# Substitutions in a minibinder against a Bacteroidota thioredoxin

The target was a thioredoxin from Bacteroidota, possibly one domain of a larger protein. Its site for the binder consisted of a helix, the loop leading into it and neighbouring loops.

Target sequence: MKYLRTNIQEIETAAELQKIINENENVMVCCGRMGPMCIPVYEIMEELEEEYDNVKFYSMAFDSPESNVIRSAPECRGFMGLPFTMYYKDGKVAKATTSIQSMPQVKANLDEYLS

Starting minibinder, 66 residues: SKKLIKKAFRENPFYMKVLKDEMSGYSDEQIIDKVEEHLKMGPPMAAHFLAAIEENAAEEAEAANQ

Modelled complex:
């Protein structure tokens, strides 16, 4: 298993995730691997960090036991592909998506749910 | 096009293998559809997507030689 080697900060524990989403109004977490369906989403997040300075951007390893809170979330029920991408507003899941996402798709979700 | 994508995937079977690792609930045709859809979203992101496929496929090929 590969570590998430991106420029996006990585959440390593469930406790850290809970603290981050409780302390910040707007958080996007991409829970995935270093594979071809996930890497483009990390790169989109890297590009959007300056534009969306009201949003905190994180990754989390899909294969870690610590990410079970994301993998088992009701909002992710029926997802069939990586990454699981979570949009947290005020400590609660506002939106979740499965699979690779494009720049327009990510921006639309940031604008709608994390504004 | 799907025809070019299918040709590339036939020429390097590790491409489908690495995509299946992250898209286990999808059929080969659904994965090809997703690849085509993402490649049409724009040249900078399409290039990043292709590079990620090639890099992961190369890693998989190297692991298979060990």
């Amino acid at each position: 298993m590969k570590y998430l080697r991106t420029n996006i900060q990585e959440i390593e524990t469930a406790a850290e995730l809970q603290k981050i989403i409780n302390e910040n109004e707007n958080v996007m977490v991409c829970c995935g691997r270093m594979g071809p369906m996930c890497i483009p989403v990390y790169e989109i997040m890297e590009e959007l960090e300056e534009e969306y300075d009201n949003v905190k951007f994180y990754s989390m390893a899909f294969d870690s036991p610590e990410s079970n809170v994301i993998r088992s979330a009701p909002e992710c029920r029926g997802f069939m592909g990586l990454p699981f991408t979570m949009y947290y507003k005020d400590g609660k899941v506002a939106k979740a998506t499965t699979s690779i996402q494009s720049m327009p798709q990510v921006k639309a979700n940031l604008d709608e749910y994390l504004s | 096009s799907k025809k070019l994508i299918k040709k590339a995937f036939r020429e390097n079977p590790f491409y489908m293998k690495v995509l299946k690792d992250e898209m286990s609930g999808y059929s080969d045709e659904q994965i090809i559809d997703k690849v085509e859809e993402h490649l049409k979203m724009g040249p900078p992101m399409a290039a990043h997507f292709l590079a990620a496929i090639e890099e992961n496929a190369a890693e998989e090929a190297e692991a298979a030689n060990q």

On the target, M34, G35, P36 and M37 formed the loop between R33 and the helix bearing I39, P40, E43, I44 and E47. The neighbouring loops contributed M80 to L82 and S99 to S102. All structures and binding outcomes here were computational estimates, and none was measured.

A script chose the substitutions and applied them to the best design so far, against which each new design was compared. Substitution names always refer to binder positions.

## E22Y

E22Y made the binder far less likely to bind, by the model. In the starting design, this helix 2 glutamate hydrogen-bonded to the backbone of target G35 and M37 and lay against L82, with which it also shared a main-chain hydrogen bond. The variant could not be placed reliably, so its contacts were unknown. A bulky ring probably could not stand in for the carboxylate.

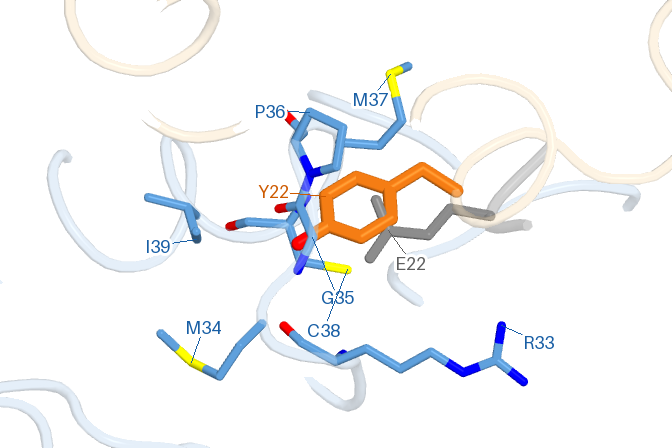
E22Y laid onto the earlier pose near target G35, P36 and M37, with the old side chain gray, the new one orange and target residues blue. These views use one predicted model apiece and draw its polar contacts as dashes; the discussion ignores those that don't recur across predictions.

## E22K

With E22K, the model again judged binding far less likely, and the starting design was retained. No dependable pose emerged. Backbone NH groups near the start of a helix often welcome a negatively charged acceptor, so a positively charged donor such as lysine was plausibly a poor match for target G35 and M37.

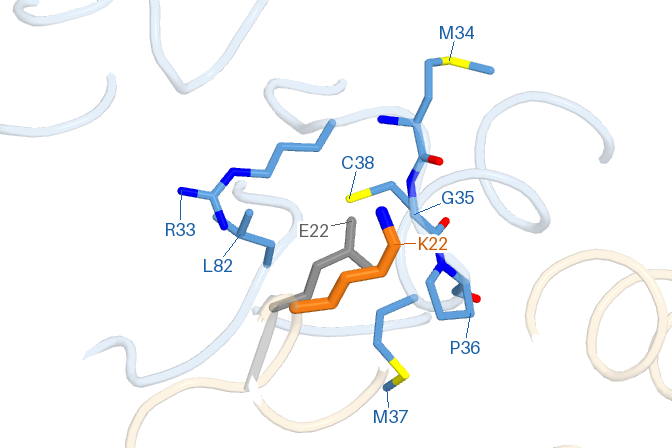
E22K superimposed on the earlier pose, beside target G35, M37 and L82.

## H48V

The H48V design was far more likely to bind, by the model, and became the best design so far. The histidine, in helix 4, had rested against target E43. Valine kept that contact and also reached target P40, while binder M23 gained a contact with target G81. A compact nonpolar side chain may have fitted the proline ring better than the larger, polar imidazole.

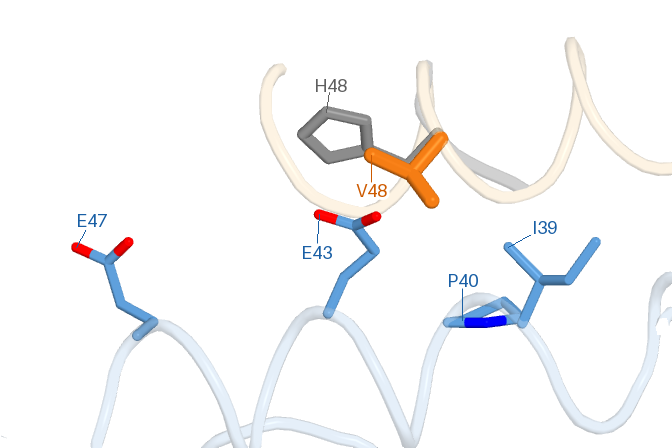
H48V with target I39, P40, E43 and E47.

## H38I

Adding H38I made binding more likely in the model, and it was carried forward with H48V. From helix 3, histidine had touched target I100 and S102, whereas isoleucine lay against M37 and I100. Joining these hydrophobic side chains was a plausible source of the gain.

Other contacts shifted too. Binder V18 met target P36, binder M45 moved from target I44 to P40 and I100, and binder M23 lost touch with target G81 and S99.

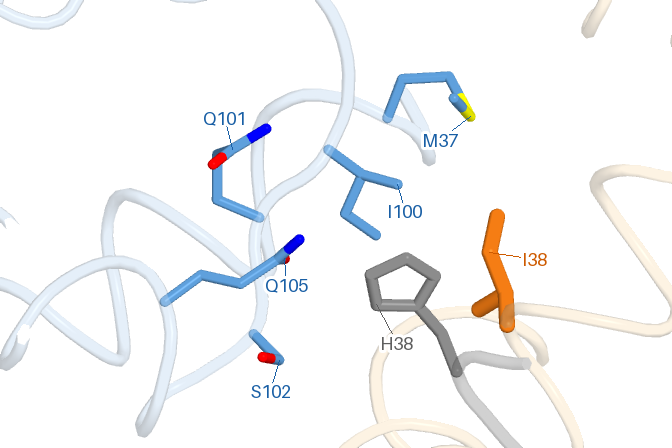
H38I among target M37, I100 and S102.

## S24F

S24F left the design about as likely to bind, by the model, and was not kept. The loop serine had only grazed target M80. Phenylalanine lay against target M80, G81, L82 and F84 and formed a main-chain hydrogen bond with M80, while binder K34 reached target M37. The contacts did not explain why this wider footprint brought no benefit.

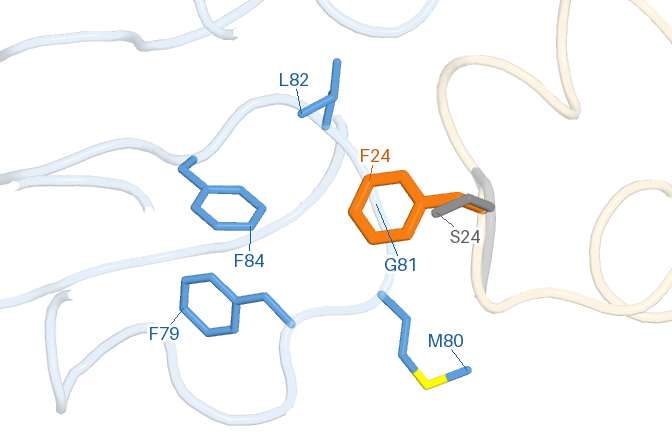
S24F beside target M80, G81, L82 and F84.

## A52T

The model found A52T neither more nor less likely to bind, so alanine stayed. This helix 4 residue had sat against target P36 and I39. Threonine added target G35, and binder E22 picked up target R33. The position apparently had room for a slightly larger side chain without rewarding it.

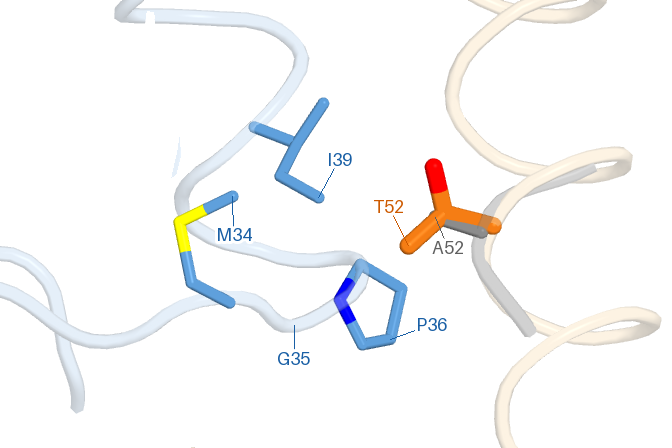
A52T next to target G35, P36 and I39.

## D21T

After D21T, the modelled likelihood of binding was essentially unchanged, and the substitution was dropped. Both residues hydrogen-bonded to target R33 through their own backbone in helix 2, which probably explained why the side chain could be exchanged.

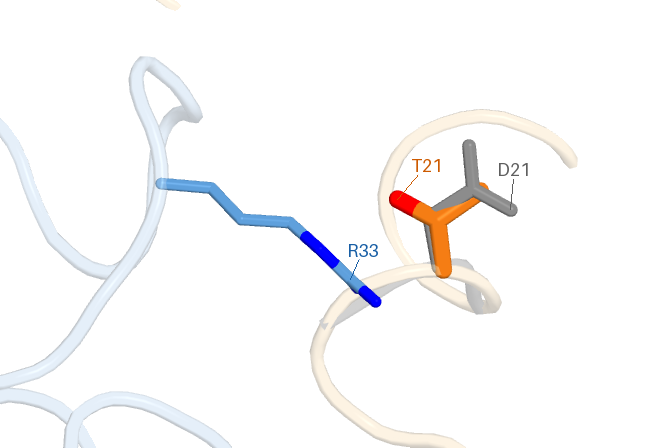
D21T and target R33.

## E22L

E22L gave a design far less likely to bind, according to the model. Leucine touched target G35, P36, M37 and L82 and kept the main-chain bond to L82, but lacked glutamate's hydrogen bonds to G35 and M37. Binder G25 also lost its backbone bond to target M80, and binder L19 left target P36.

New contacts from binder K34 and N56 did not compensate. Filling the space therefore seemed insufficient, perhaps because leucine covered polar backbone groups without offering them a partner.

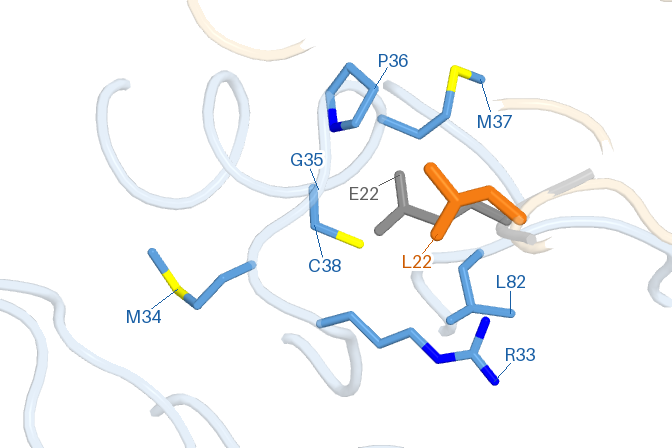
E22L against target G35, P36, M37 and L82.

## M41Q

By the model, M41Q was about as likely to bind as the best design so far, and it was not adopted. Methionine in helix 3 had leaned on target S102, which glutamine only brushed, and binder M45 lost its contact with target P40. Neither contact appeared decisive here.

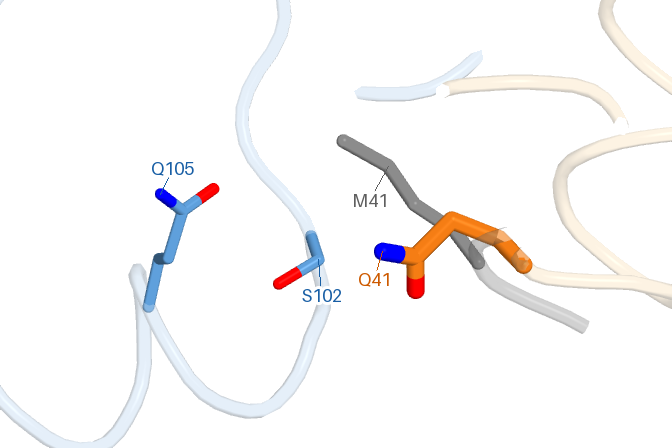
M41Q near target S102 and Q105.

## E22L/V48Y/F49V

Together, E22L/V48Y/F49V made binding far less likely in the model. Beforehand, binder E22 had bonded to the target backbone, V48 had touched target I39, P40 and E43, and binder F49 had covered target P36. The variant had no reliable pose. E22L had been very damaging alone and could have accounted for the result, leaving the effects of the other two unknown.

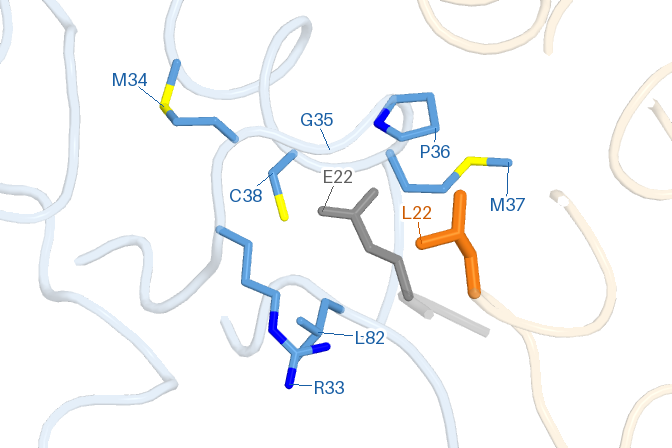
E22L, from E22L/V48Y/F49V, with target G35, M37 and L82.

## F49L

F49L was less likely to bind, by the model, so phenylalanine remained in helix 4. Both side chains touched target P36. Binder V18 lost its contact with that proline, binder N56 gained one, and binder M45 reached target I44. The aromatic ring may have supported the surrounding interface better, although the contacts offered no clear explanation.

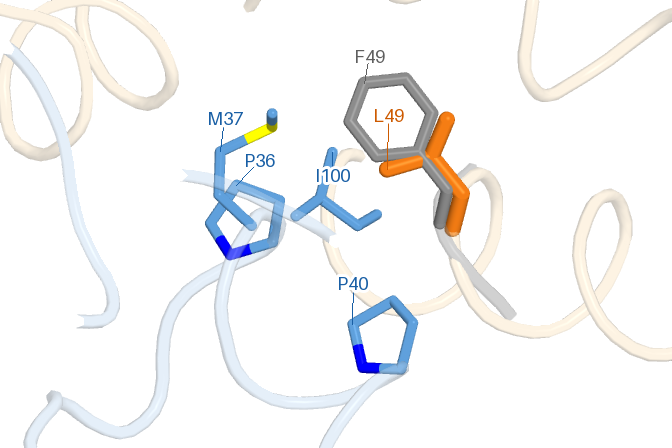
F49L with target P36, M37, P40 and I100.

## Y26I/M41P/A52I

The model rated Y26I/M41P/A52I far less likely to bind. Binder residue 26 still touched target M80, residue 41 lost its contact with target S102, and residue 52 added target G35 to P36 and I39. The backbone bond to target M80 passed from binder G25 to S24, while binder L19 and V48 lost target P36 and I39, respectively.

Proline may have disturbed helix 3, or isoleucine at position 52 may have crowded the target loop, but neither was tested alone.

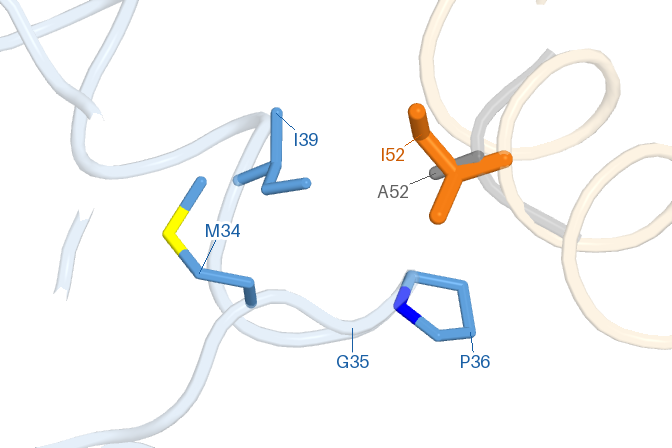
A52I, from Y26I/M41P/A52I, beside target G35, P36 and I39.

## E22K/G25A/I38N

For E22K/G25A/I38N, binding was predicted to be far less likely. The substitutions affected the glutamate bonded to target G35 and M37, the loop glycine bonded to target M80, and the isoleucine against target M37 and I100. No trustworthy pose was obtained. Since E22K alone had behaved similarly, the design revealed little about G25A or I38N.

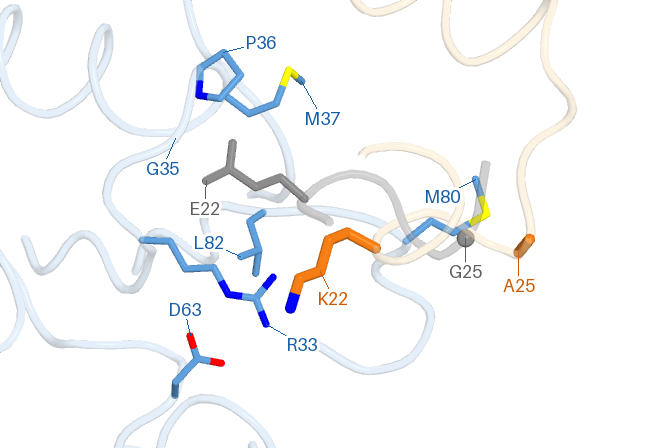
E22K and G25A laid onto the earlier pose, with target G35, M37, M80 and L82.

## E22H

E22H left the binder less likely to bind, by the model. Histidine preserved the contacts with target G35, M37 and L82, including the main-chain bond to L82. The hydrogen bonds to G35 and M37 disappeared, as did the one between binder G25 and target M80. The penalty was milder than with tyrosine, lysine or leucine, possibly because a modestly sized, polar and mostly neutral ring was easier to accommodate.

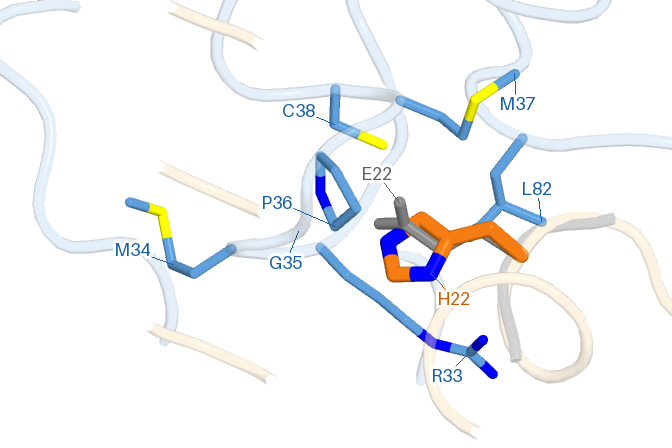
E22H near target G35, M37 and L82.

## P44K/M45L/I53L

P44K/M45L/I53L was more likely to bind in the model and became the best design so far, retaining H38I/H48V. All three substitutions lay in helix 4. Binder P44 had made no consistent target contact, whereas lysine formed a salt bridge with target E47. The new leucines kept their predecessors' partners: target P40, I100 and S102 for position 45, and target P36 for position 53.

The charge pair was a plausible contributor, as were the helix-forming tendencies of lysine and leucine, but the gain could be assigned only to the combination.

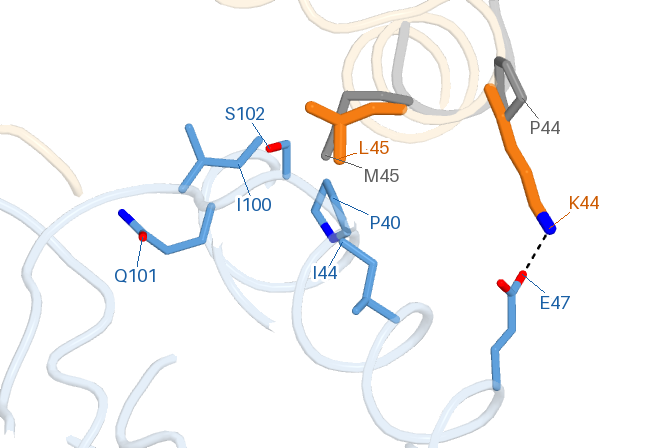
M45L and P44K with target P40, E47, I100 and S102.

## E22Q/L45E/V48A

With E22Q/L45E/V48A, the design became less likely to bind, by the model, and was set aside. Glutamine touched target P36 and M37 and kept the main-chain bond to L82, but did not reproduce glutamate's bonds to G35 and M37. Binder E45 exchanged target P40 and I100 for I44 and a hydrogen bond to the M103 backbone, while staying against S102. Binder A48 reached only target P40, and the bond to target M80 shifted from binder G25 to S24.

Both the missing hydrogen bonds and the reduced hydrophobic cover may have mattered, though their effects could not be separated.

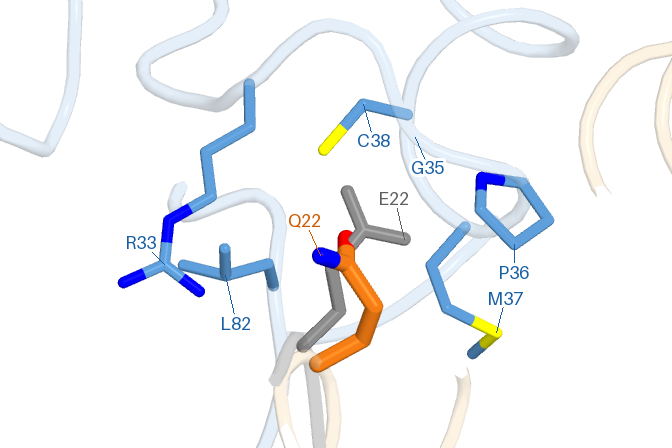
E22Q, from E22Q/L45E/V48A, beside target G35, P36, M37 and L82.

## E22K/Y26M/L50E

E22K/Y26M/L50E came out far less likely to bind, according to the model. Lysine only skimmed target R33, G35, G81 and L82, making none of glutamate's hydrogen bonds. Binder residues 25 and 26 lost their hold on target M80, and binder L19 parted from target P36 and M37. Binder position 50 had no consistent target contact before or after. The outcome matched that of E22K alone, although the other substitutions could have contributed.

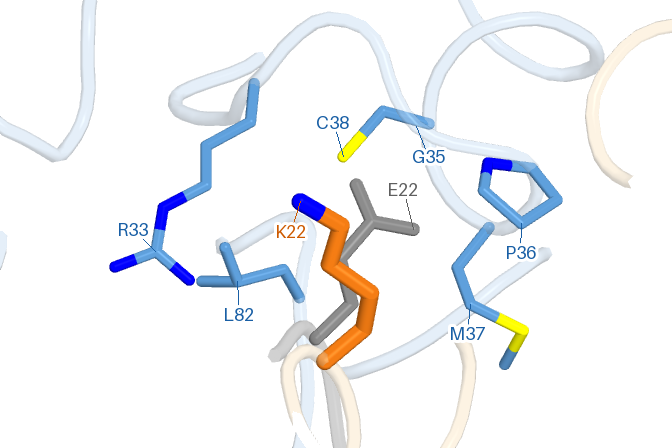
E22K, from E22K/Y26M/L50E, with target R33, G35, M37 and L82.

## H38I/P44K/M45L/H48V/I53L

The best design overall carried H38I/P44K/M45L/H48V/I53L. By the model, it was far more likely to bind than the starting design, and its interface was predicted with confidence.

Final sequence: SKKLIKKAFRENPFYMKVLKDEMSGYSDEQIIDKVEEILKMGPKLAAVFLAALEENAAEEAEAANQ

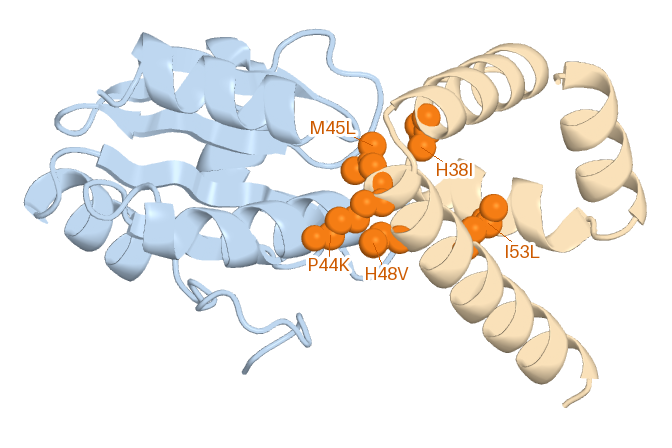
The whole final complex, with the target pale blue, the binder pale orange and the side chains that differ from the start as orange spheres.

## What the predictions favoured for this target

The clearest preference was for glutamate at binder position 22, hydrogen-bonded to the backbone of target G35 and M37. Every design that replaced it fared worse. Further polar links ran from the backbones of binder D21 and G25 to target R33 and M80, and from binder N56 to the backbone of target M34.

Around these bonds, the predictions favoured nonpolar side chains. Binder V18, L19, M23, F49, A52 and L53 surrounded target P36 and M37, with phenylalanine preferred to leucine at position 49. Branched aliphatic residues did better than histidine at binder position 48, where valine faced target P40, and position 38, where isoleucine joined target M37 and I100. Binder K44, opposite target E47, was favoured together with L45 and L53.

The changes to avoid were replacing binder E22, F49L and the combination Y26I/M41P/A52I. Extra contact did not itself raise the predicted likelihood of binding, as S24F and A52T showed, and D21T and M41Q were tolerated without benefit.